Designing a minibinder against holo-[acyl-carrier-protein] synthase

A surface that mixes charged and oily side chains poses an awkward problem: covering the oily parts also strips water from the charges beside them. This site on holo-[acyl-carrier-protein] synthase from Pseudarthrobacter chlorophenolicus is such a surface, with arginines, a lysine and a glutamate among leucines and aromatic rings.

Target sequence: MIVGIGVDVVDIERFGRQLERTPGLRDRLFVPAERELNTRSLAARFAAKEAVAKVLGAPAGMNWQDCWIGLDHNGPTVQVKGTVLAVAEAKGVKRWHLSISHDGGIATATVLAEG

The starting minibinder, 83 residues long: SLEEEIRELREEIRELEKEYGEDSSDVLWLMRLILDLVGSKEVVKVLKKKLKKFKEDPESVDEDAVAEFFDEAFDKKDKKQNQ

The two are predicted to dock like this:
């Protein structure tokens, strides 16, 4: 059963400018393991996290440190804990699906929550 | 509800991002990011006022001031979580 679908699109160069303009942004958006990735990779992960937030209805108080993009043998994966996990469980989410693409200066992510 | 207000405001900002050039759309992008990361009733009220001012005169909304608001909104959120 599909609980929700989220899609987000991020301009990679604009994302890079915002990281430079707002010094604390990298640390607030990404877990330590993600922070050393290049701008294109960070933009894609930001798009993925935005898509997750859309699936969950952008709940107030959601801690972005409780959501990150991992990797397994099939590619990038949605990982959740804490506040994000709690909201996801309340909505009946049991499995996440993630697809990321980037080309032409744009990063996009599609997230599907299955219950 | 607060969640509906956030969703509606987010979509309004995204549509405006399409209408404006790079500098103005950067201000709008940052407003949307603040909304996504610190979606409180107070933040919604402040962003609605900034967006209204933006629609009247995009140059009247200072990008650096919005960035400072971002840091302030996060400082308040961090304090709540640490207490």
């Amino acid at each position: 059963m599909i609980v929700g679908i989220g899609v987000d699109v991020v301009d990679i160069e604009r994302f890079g400018r915002q990281l430079e303009r707002t010094p604390g942004l990298r640390d607030r958006l990404f877990v330590p393991a993600e922070r050393e990735l290049n701008t294109r990779s960070l933009a894609a992960r930001f798009a993925a996290k935005e898509a997750v937030a859309k699936v969950l209805g952008a709940p107030a108080g959601m801690n972005w440190q409780d959501c990150w993009i991992g990797l397994d043998h099939n590619g990038p994966t949605v990982q959740v804990k804490g506040t994000v996990l709690a909201v996801a469980e309340a909505k009946g989410v049991k499995r996440w699906h993630l697809s990321i693409s980037h080309d032409g200066g744009i990063a996009t992510a599609t997230v599907l929550a299955e219950g | 509800s607060l969640e509906e207000e956030i969703r509606e405001l987010r979509e309004e900002i995204r549509e405006l991002e399409k209408e404006y050039g790079e500098d103005s759309s950067d201000v709008l992008w940052l407003m949307r990011l603040i909304l996504d990361l610190v979606g409180s009733k107070e933040v919604v009220k402040v962003l609605k006022k900034k967006l209204k001012k933006f629609k009247e005169d995009p140059e009247s909304v200072d990008e650096d001031a919005v960035a400072e608001f971002f840091d302030e909104a996060f400082d308040k959120k961090d304090k709540k979580q640490n207490q």

All structures and outcomes here are computed predictions, not experimental measurements. Each trial mutates the best design so far, which I call the parent sequence. The starting design cannot be placed reliably on the target.

Trial 1 combines E3Q in binder helix 1 with L37M in helix 2, and the predicted effect on binding is about neutral. In this variant, M37 rests against target R28, L29 and W64, while Q3 only grazes target A58, P59 and A60. Plausible contacts are evidently no guarantee of a gain, and neither mutation is kept.

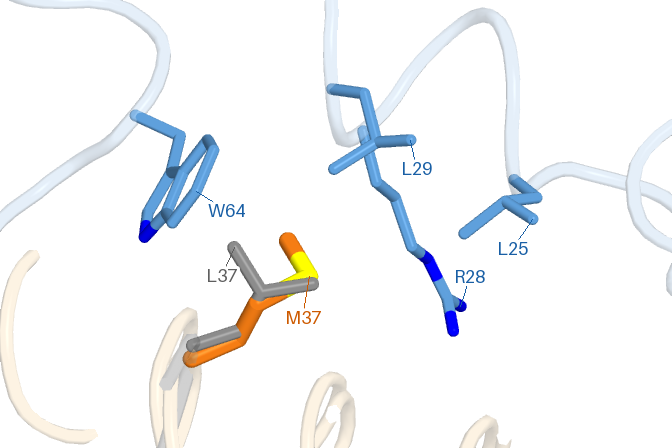
Binder L37M with target L25, R28, L29 and W64, showing the old side chain in gray, the new one in orange and target residues in blue. In every panel, a dashed line is a polar contact in that particular model; some don't hold up in repeat predictions, and the text doesn't count them.

Trial 2 pairs E22K in helix 2 with G39N in a binder loop. According to the model, they leave binding essentially unaffected. There is still no dependable bound structure to interpret, so the parent sequence stands.

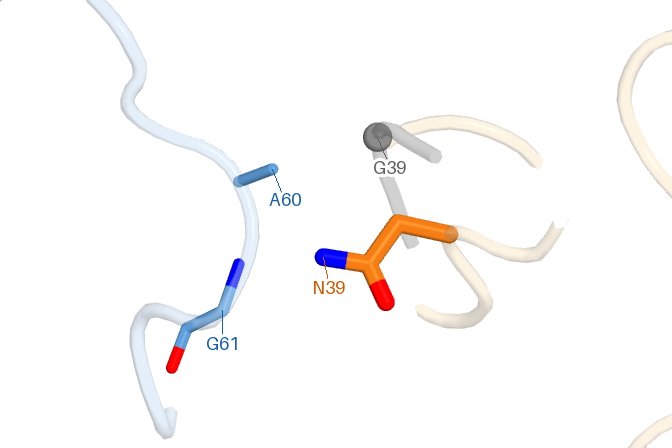
Binder G39N with target A60 and G61.

Trial 3 makes A67T and F70E in helix 4: predicted binding deteriorates versus the parent sequence. Trading an aromatic ring for a charge could cost hydrophobic packing, but neither design docks reliably enough to check that. Both mutations are dropped.

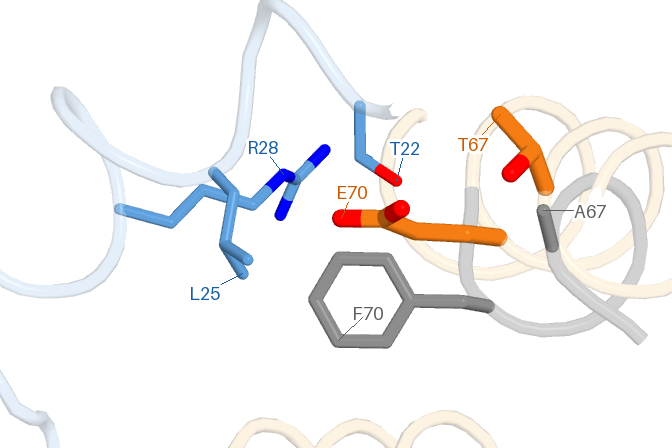
Binder A67T and F70E with target T22, L25 and R28.

Trial 4 makes D36K and L37M in helix 2, and the predicted effect is favorable. Where there was no clear docking, K36 now forms a salt bridge with target E50, lies against target W64 and shares a backbone hydrogen bond with target G61. M37 again nestles against target R28, L29 and W64.

Since L37M brought no gain alongside E3Q, the charge reversal is the likelier cause: an aspartate would repel target E50, whereas a lysine can reach and pair with it. D36K is never tested alone, however, so it may need the methionine. Both are carried forward.

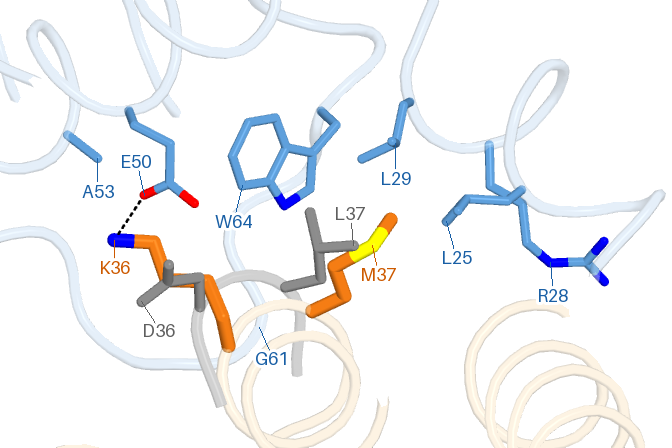
Binder D36K and L37M with target L25, R28, L29, E50, A53, G61 and W64.

Trial 5 tests E3Q alone, which the model says leaves binding about the same. Neither side chain keeps a steady hold on the target, so removing the charge probably matters little here. It is not kept.

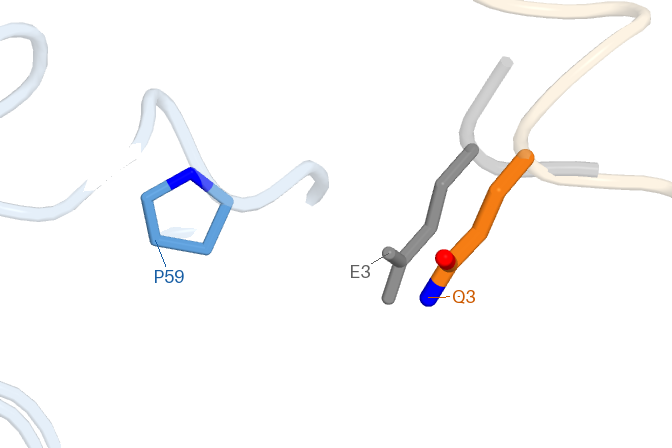
Binder E3Q with target P59.

Trial 6 is A67S in helix 4: predicted binding holds steady. Alanine already sits against target T22, and serine adds a hydrogen bond to it. That bond may only repay the cost of taking the hydroxyl out of water. The parent sequence is unchanged.

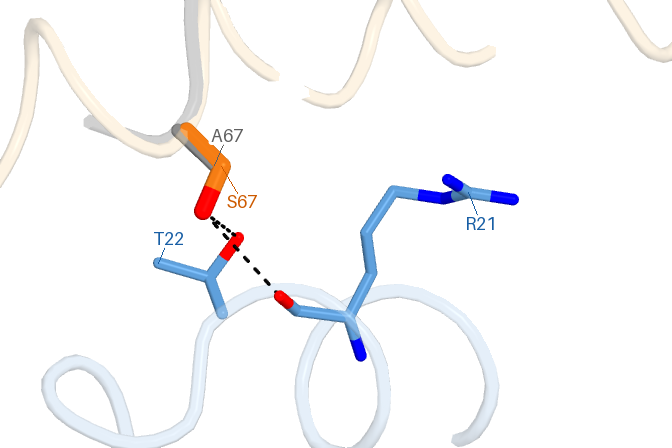
Binder A67S with target R21 and T22.

Trial 7 makes E63H, also in helix 4, and its computed effect is favorable. The glutamate had a salt bridge with target R21. Histidine gives that up, stays against the arginine and hydrogen bonds to target Q18. Exposed salt bridges are often worth little, so a ring that both packs and hydrogen bonds may suit this spot better. H63 joins the parent sequence.

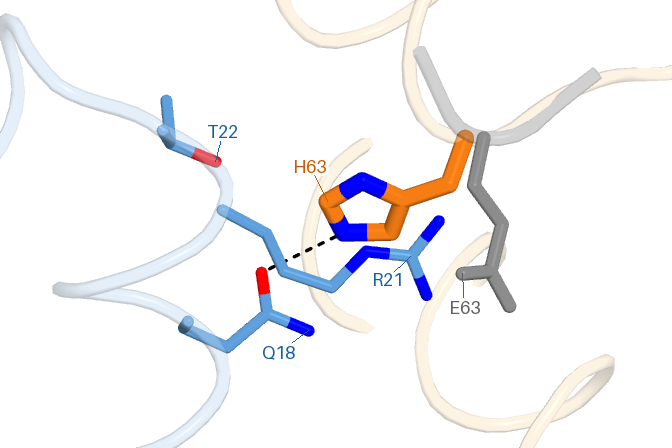
Binder E63H with target Q18, R21 and T22.

Trial 8 introduces D71N and F74M further along helix 4, and the model predicts increased binding. D71 only brushed target G24 and R28, whereas N71 hydrogen bonds to target R28 and the backbone of target P23. M74 leans on that same arginine, as the phenylalanine did. An amide can donate a hydrogen bond to a backbone carbonyl, which a carboxylate cannot, though methionine's flexibility could also contribute. Both are kept.

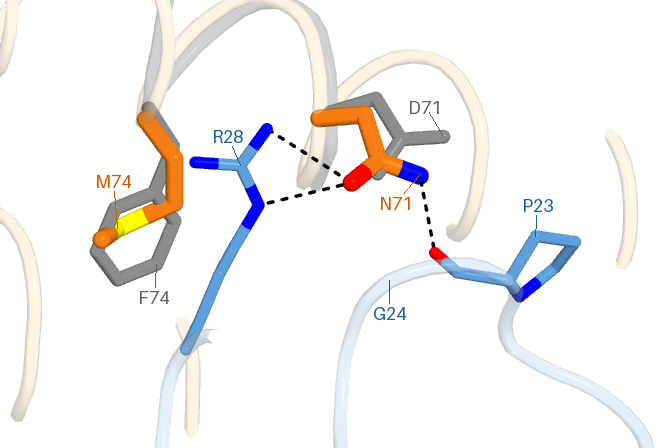
Binder D71N and F74M with target P23, G24 and R28.

Trial 9 brings E3Q and A67S together: predicted binding improves over the parent sequence. S67 retains alanine's contact with target T22 and adds hydrogen bonds to it and to the backbone of target R21. Q3 now skims target A60. Meanwhile, binder L30 loses its packing against target T22, and N71 its bond to target R28.

Each mutation was neutral alone in an earlier parent. Perhaps the intervening helix 4 changes position the serine better, but this trial cannot divide the credit. Both go forward.

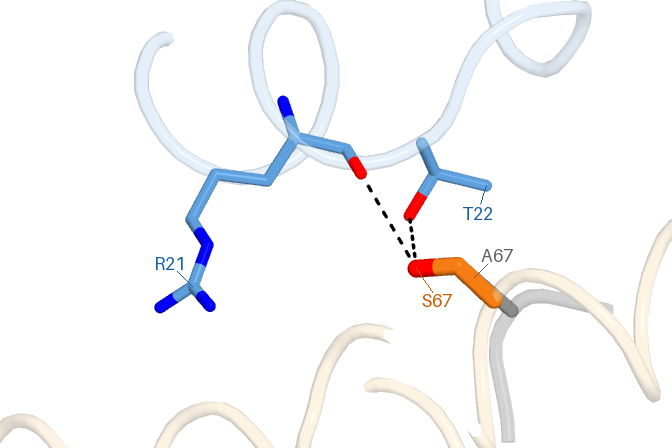
Binder A67S with target R21 and T22.

Trial 10 makes D23E and S24E in helix 2, D62T in a loop and D64E in helix 4. The predicted effect is favorable. Target R21 switches salt bridge partners, from binder D64 to E23, plausibly because glutamate reaches farther than the unengaged D23 did. E24, T62 and E64 make no lasting target contact, and binder S25 loses a hydrogen bond to target R14. No mutation is isolated here, and all four are kept.

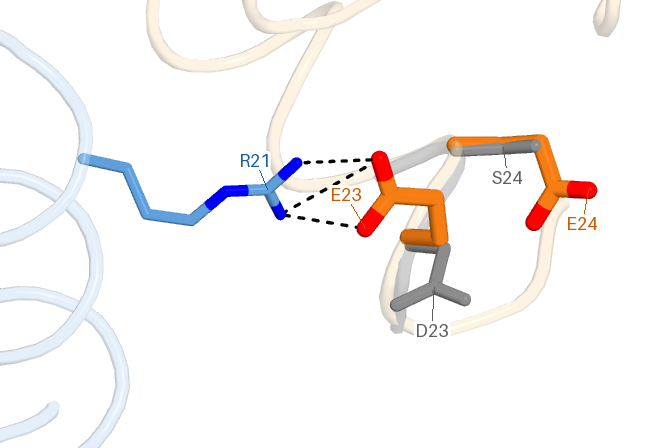
Binder D23E and S24E with target R21.

Trial 11 combines L30F and K36G in helix 2 with S67N and D78N in helix 4. According to the model, binding decreases sharply. Glycine at 36 loses the salt bridge to target E50 and may also destabilize the helix. N67 loses serine's hydrogen bonds to target R21 and T22, and N78 loses aspartate's salt bridge to target R28.

F30 does sit more firmly on target T22 than leucine did, and other contacts rearrange: binder R10 pairs with target E50, for example, and H63 trades target Q18 for T22. These gains apparently fall short, though no single mutation can be blamed. The set is discarded.

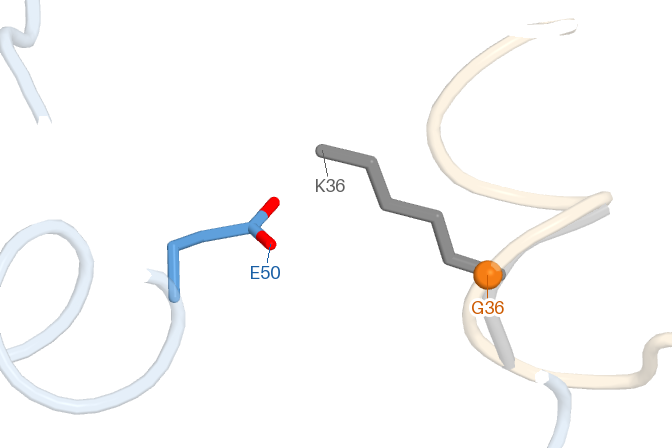
Binder K36G with target E50.

Trial 12 is R10K in helix 1: computed binding holds steady. Both side chains are positive and only graze target A58, so little changes at the interface. The parent sequence retains arginine.

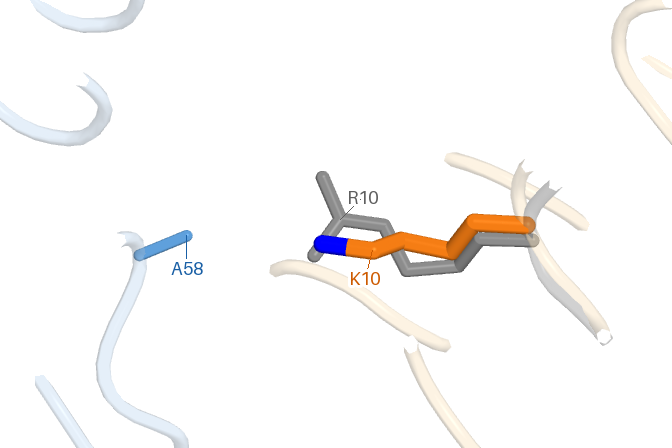
Binder R10K with target A58.

Trial 13 makes Q81D near the end of helix 4, with a neutral predicted effect. Neither residue engages the target, so the added charge is probably too distant to help. It is not kept.

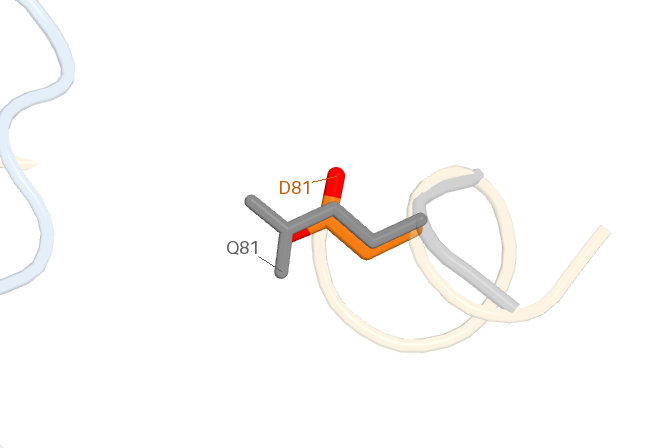
Binder Q81D, with no target residue close enough to draw.

Trial 14 tries K79E in the same helix, and the model finds binding essentially unaffected. This position also lacks a stable target contact before or after, which likely explains why it tolerates a charge reversal. K79 stays.

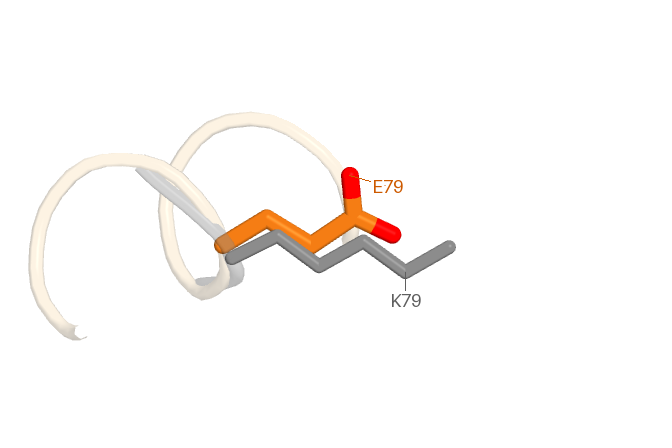
Binder K79E, with no target residue within drawing range.

Trial 15 pairs E22K and D26N in helix 2: predicted binding deteriorates. Both acids had salt bridges with target R17, and D26 also lay against target R14. K22 merely brushes target E13, while N26 retains only the backbone hydrogen bond with target Q18. Lost charge pairing is the likely cause, although each mutation's share is unknown. Neither is kept.

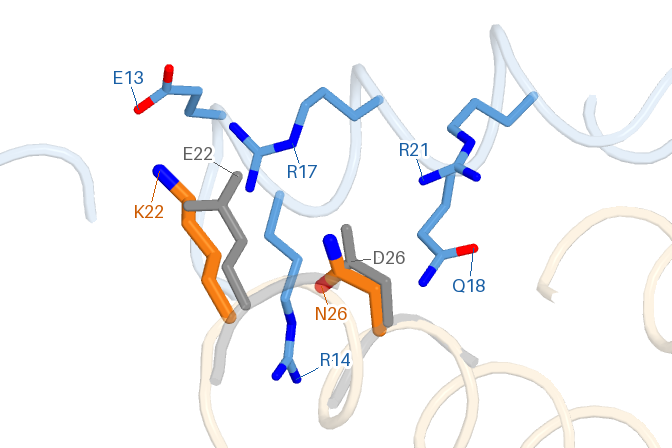
Binder E22K and D26N with target E13, R14, R17, Q18 and R21.

Trial 16 makes E59K in a binder loop, and the predicted effect is neutral. Neither glutamate nor lysine finds a steady partner on the target, and the parent sequence stands.

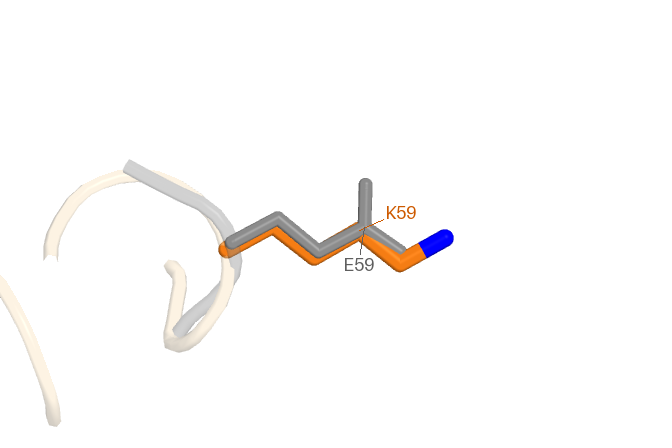
Binder E59K, with no target residue near enough to show.

The best design is the one from trial 10, carrying E3Q, D23E, S24E, D36K, L37M, D62T, E63H, D64E, A67S, D71N and F74M. It is predicted to bind far better than the start, with a confidently modelled interface.

Final sequence: SLQEEIRELREEIRELEKEYGEEESDVLWLMRLILKMVGSKEVVKVLKKKLKKFKEDPESVTHEAVSEFFNEAMDKKDKKQNQ

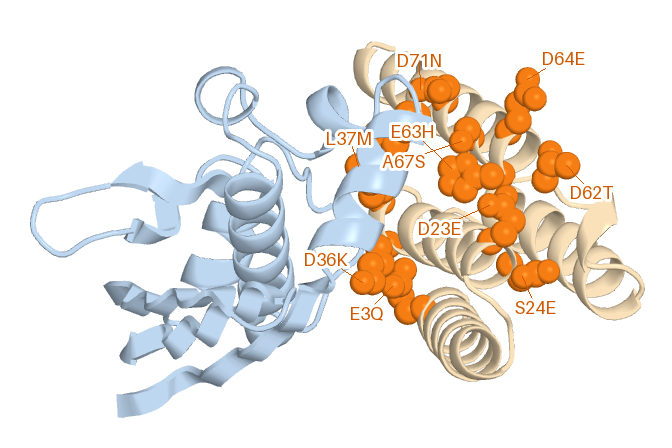
The final complex, with the target in pale blue, the binder in pale orange and side chains that differ from the start as orange spheres.

For this target, the predictions favor a hydrophobic center on binder helices 2 and 4. W29 covers target F15 and F46, L33 meets target L25 and F46, and M37 reaches target L29 and W64, while F70 and M74 lie along target R28. Large nonpolar side chains appear to suit these positions, though W29 and L33 are never varied.

Around that center, they favor charges matched to individual partners: lysine at binder 36 for target E50, and acids at 22 and 26 for target R17, at 23 for target R21, and at 75 and 78 for target R28. Facing target Q18 through P23, they favor hydrogen bonding side chains on helix 4, namely histidine at 63, serine at 67 and asparagine at 71, although only the histidine shows a gain on its own.

On the evidence of combined mutations, the predictions argue against removing the paired charges, or placing glycine at binder 36, a larger residue than serine at 67 or an acid at 70. Changing charge away from the interface, at 59, 79 or 81, brings no predicted benefit.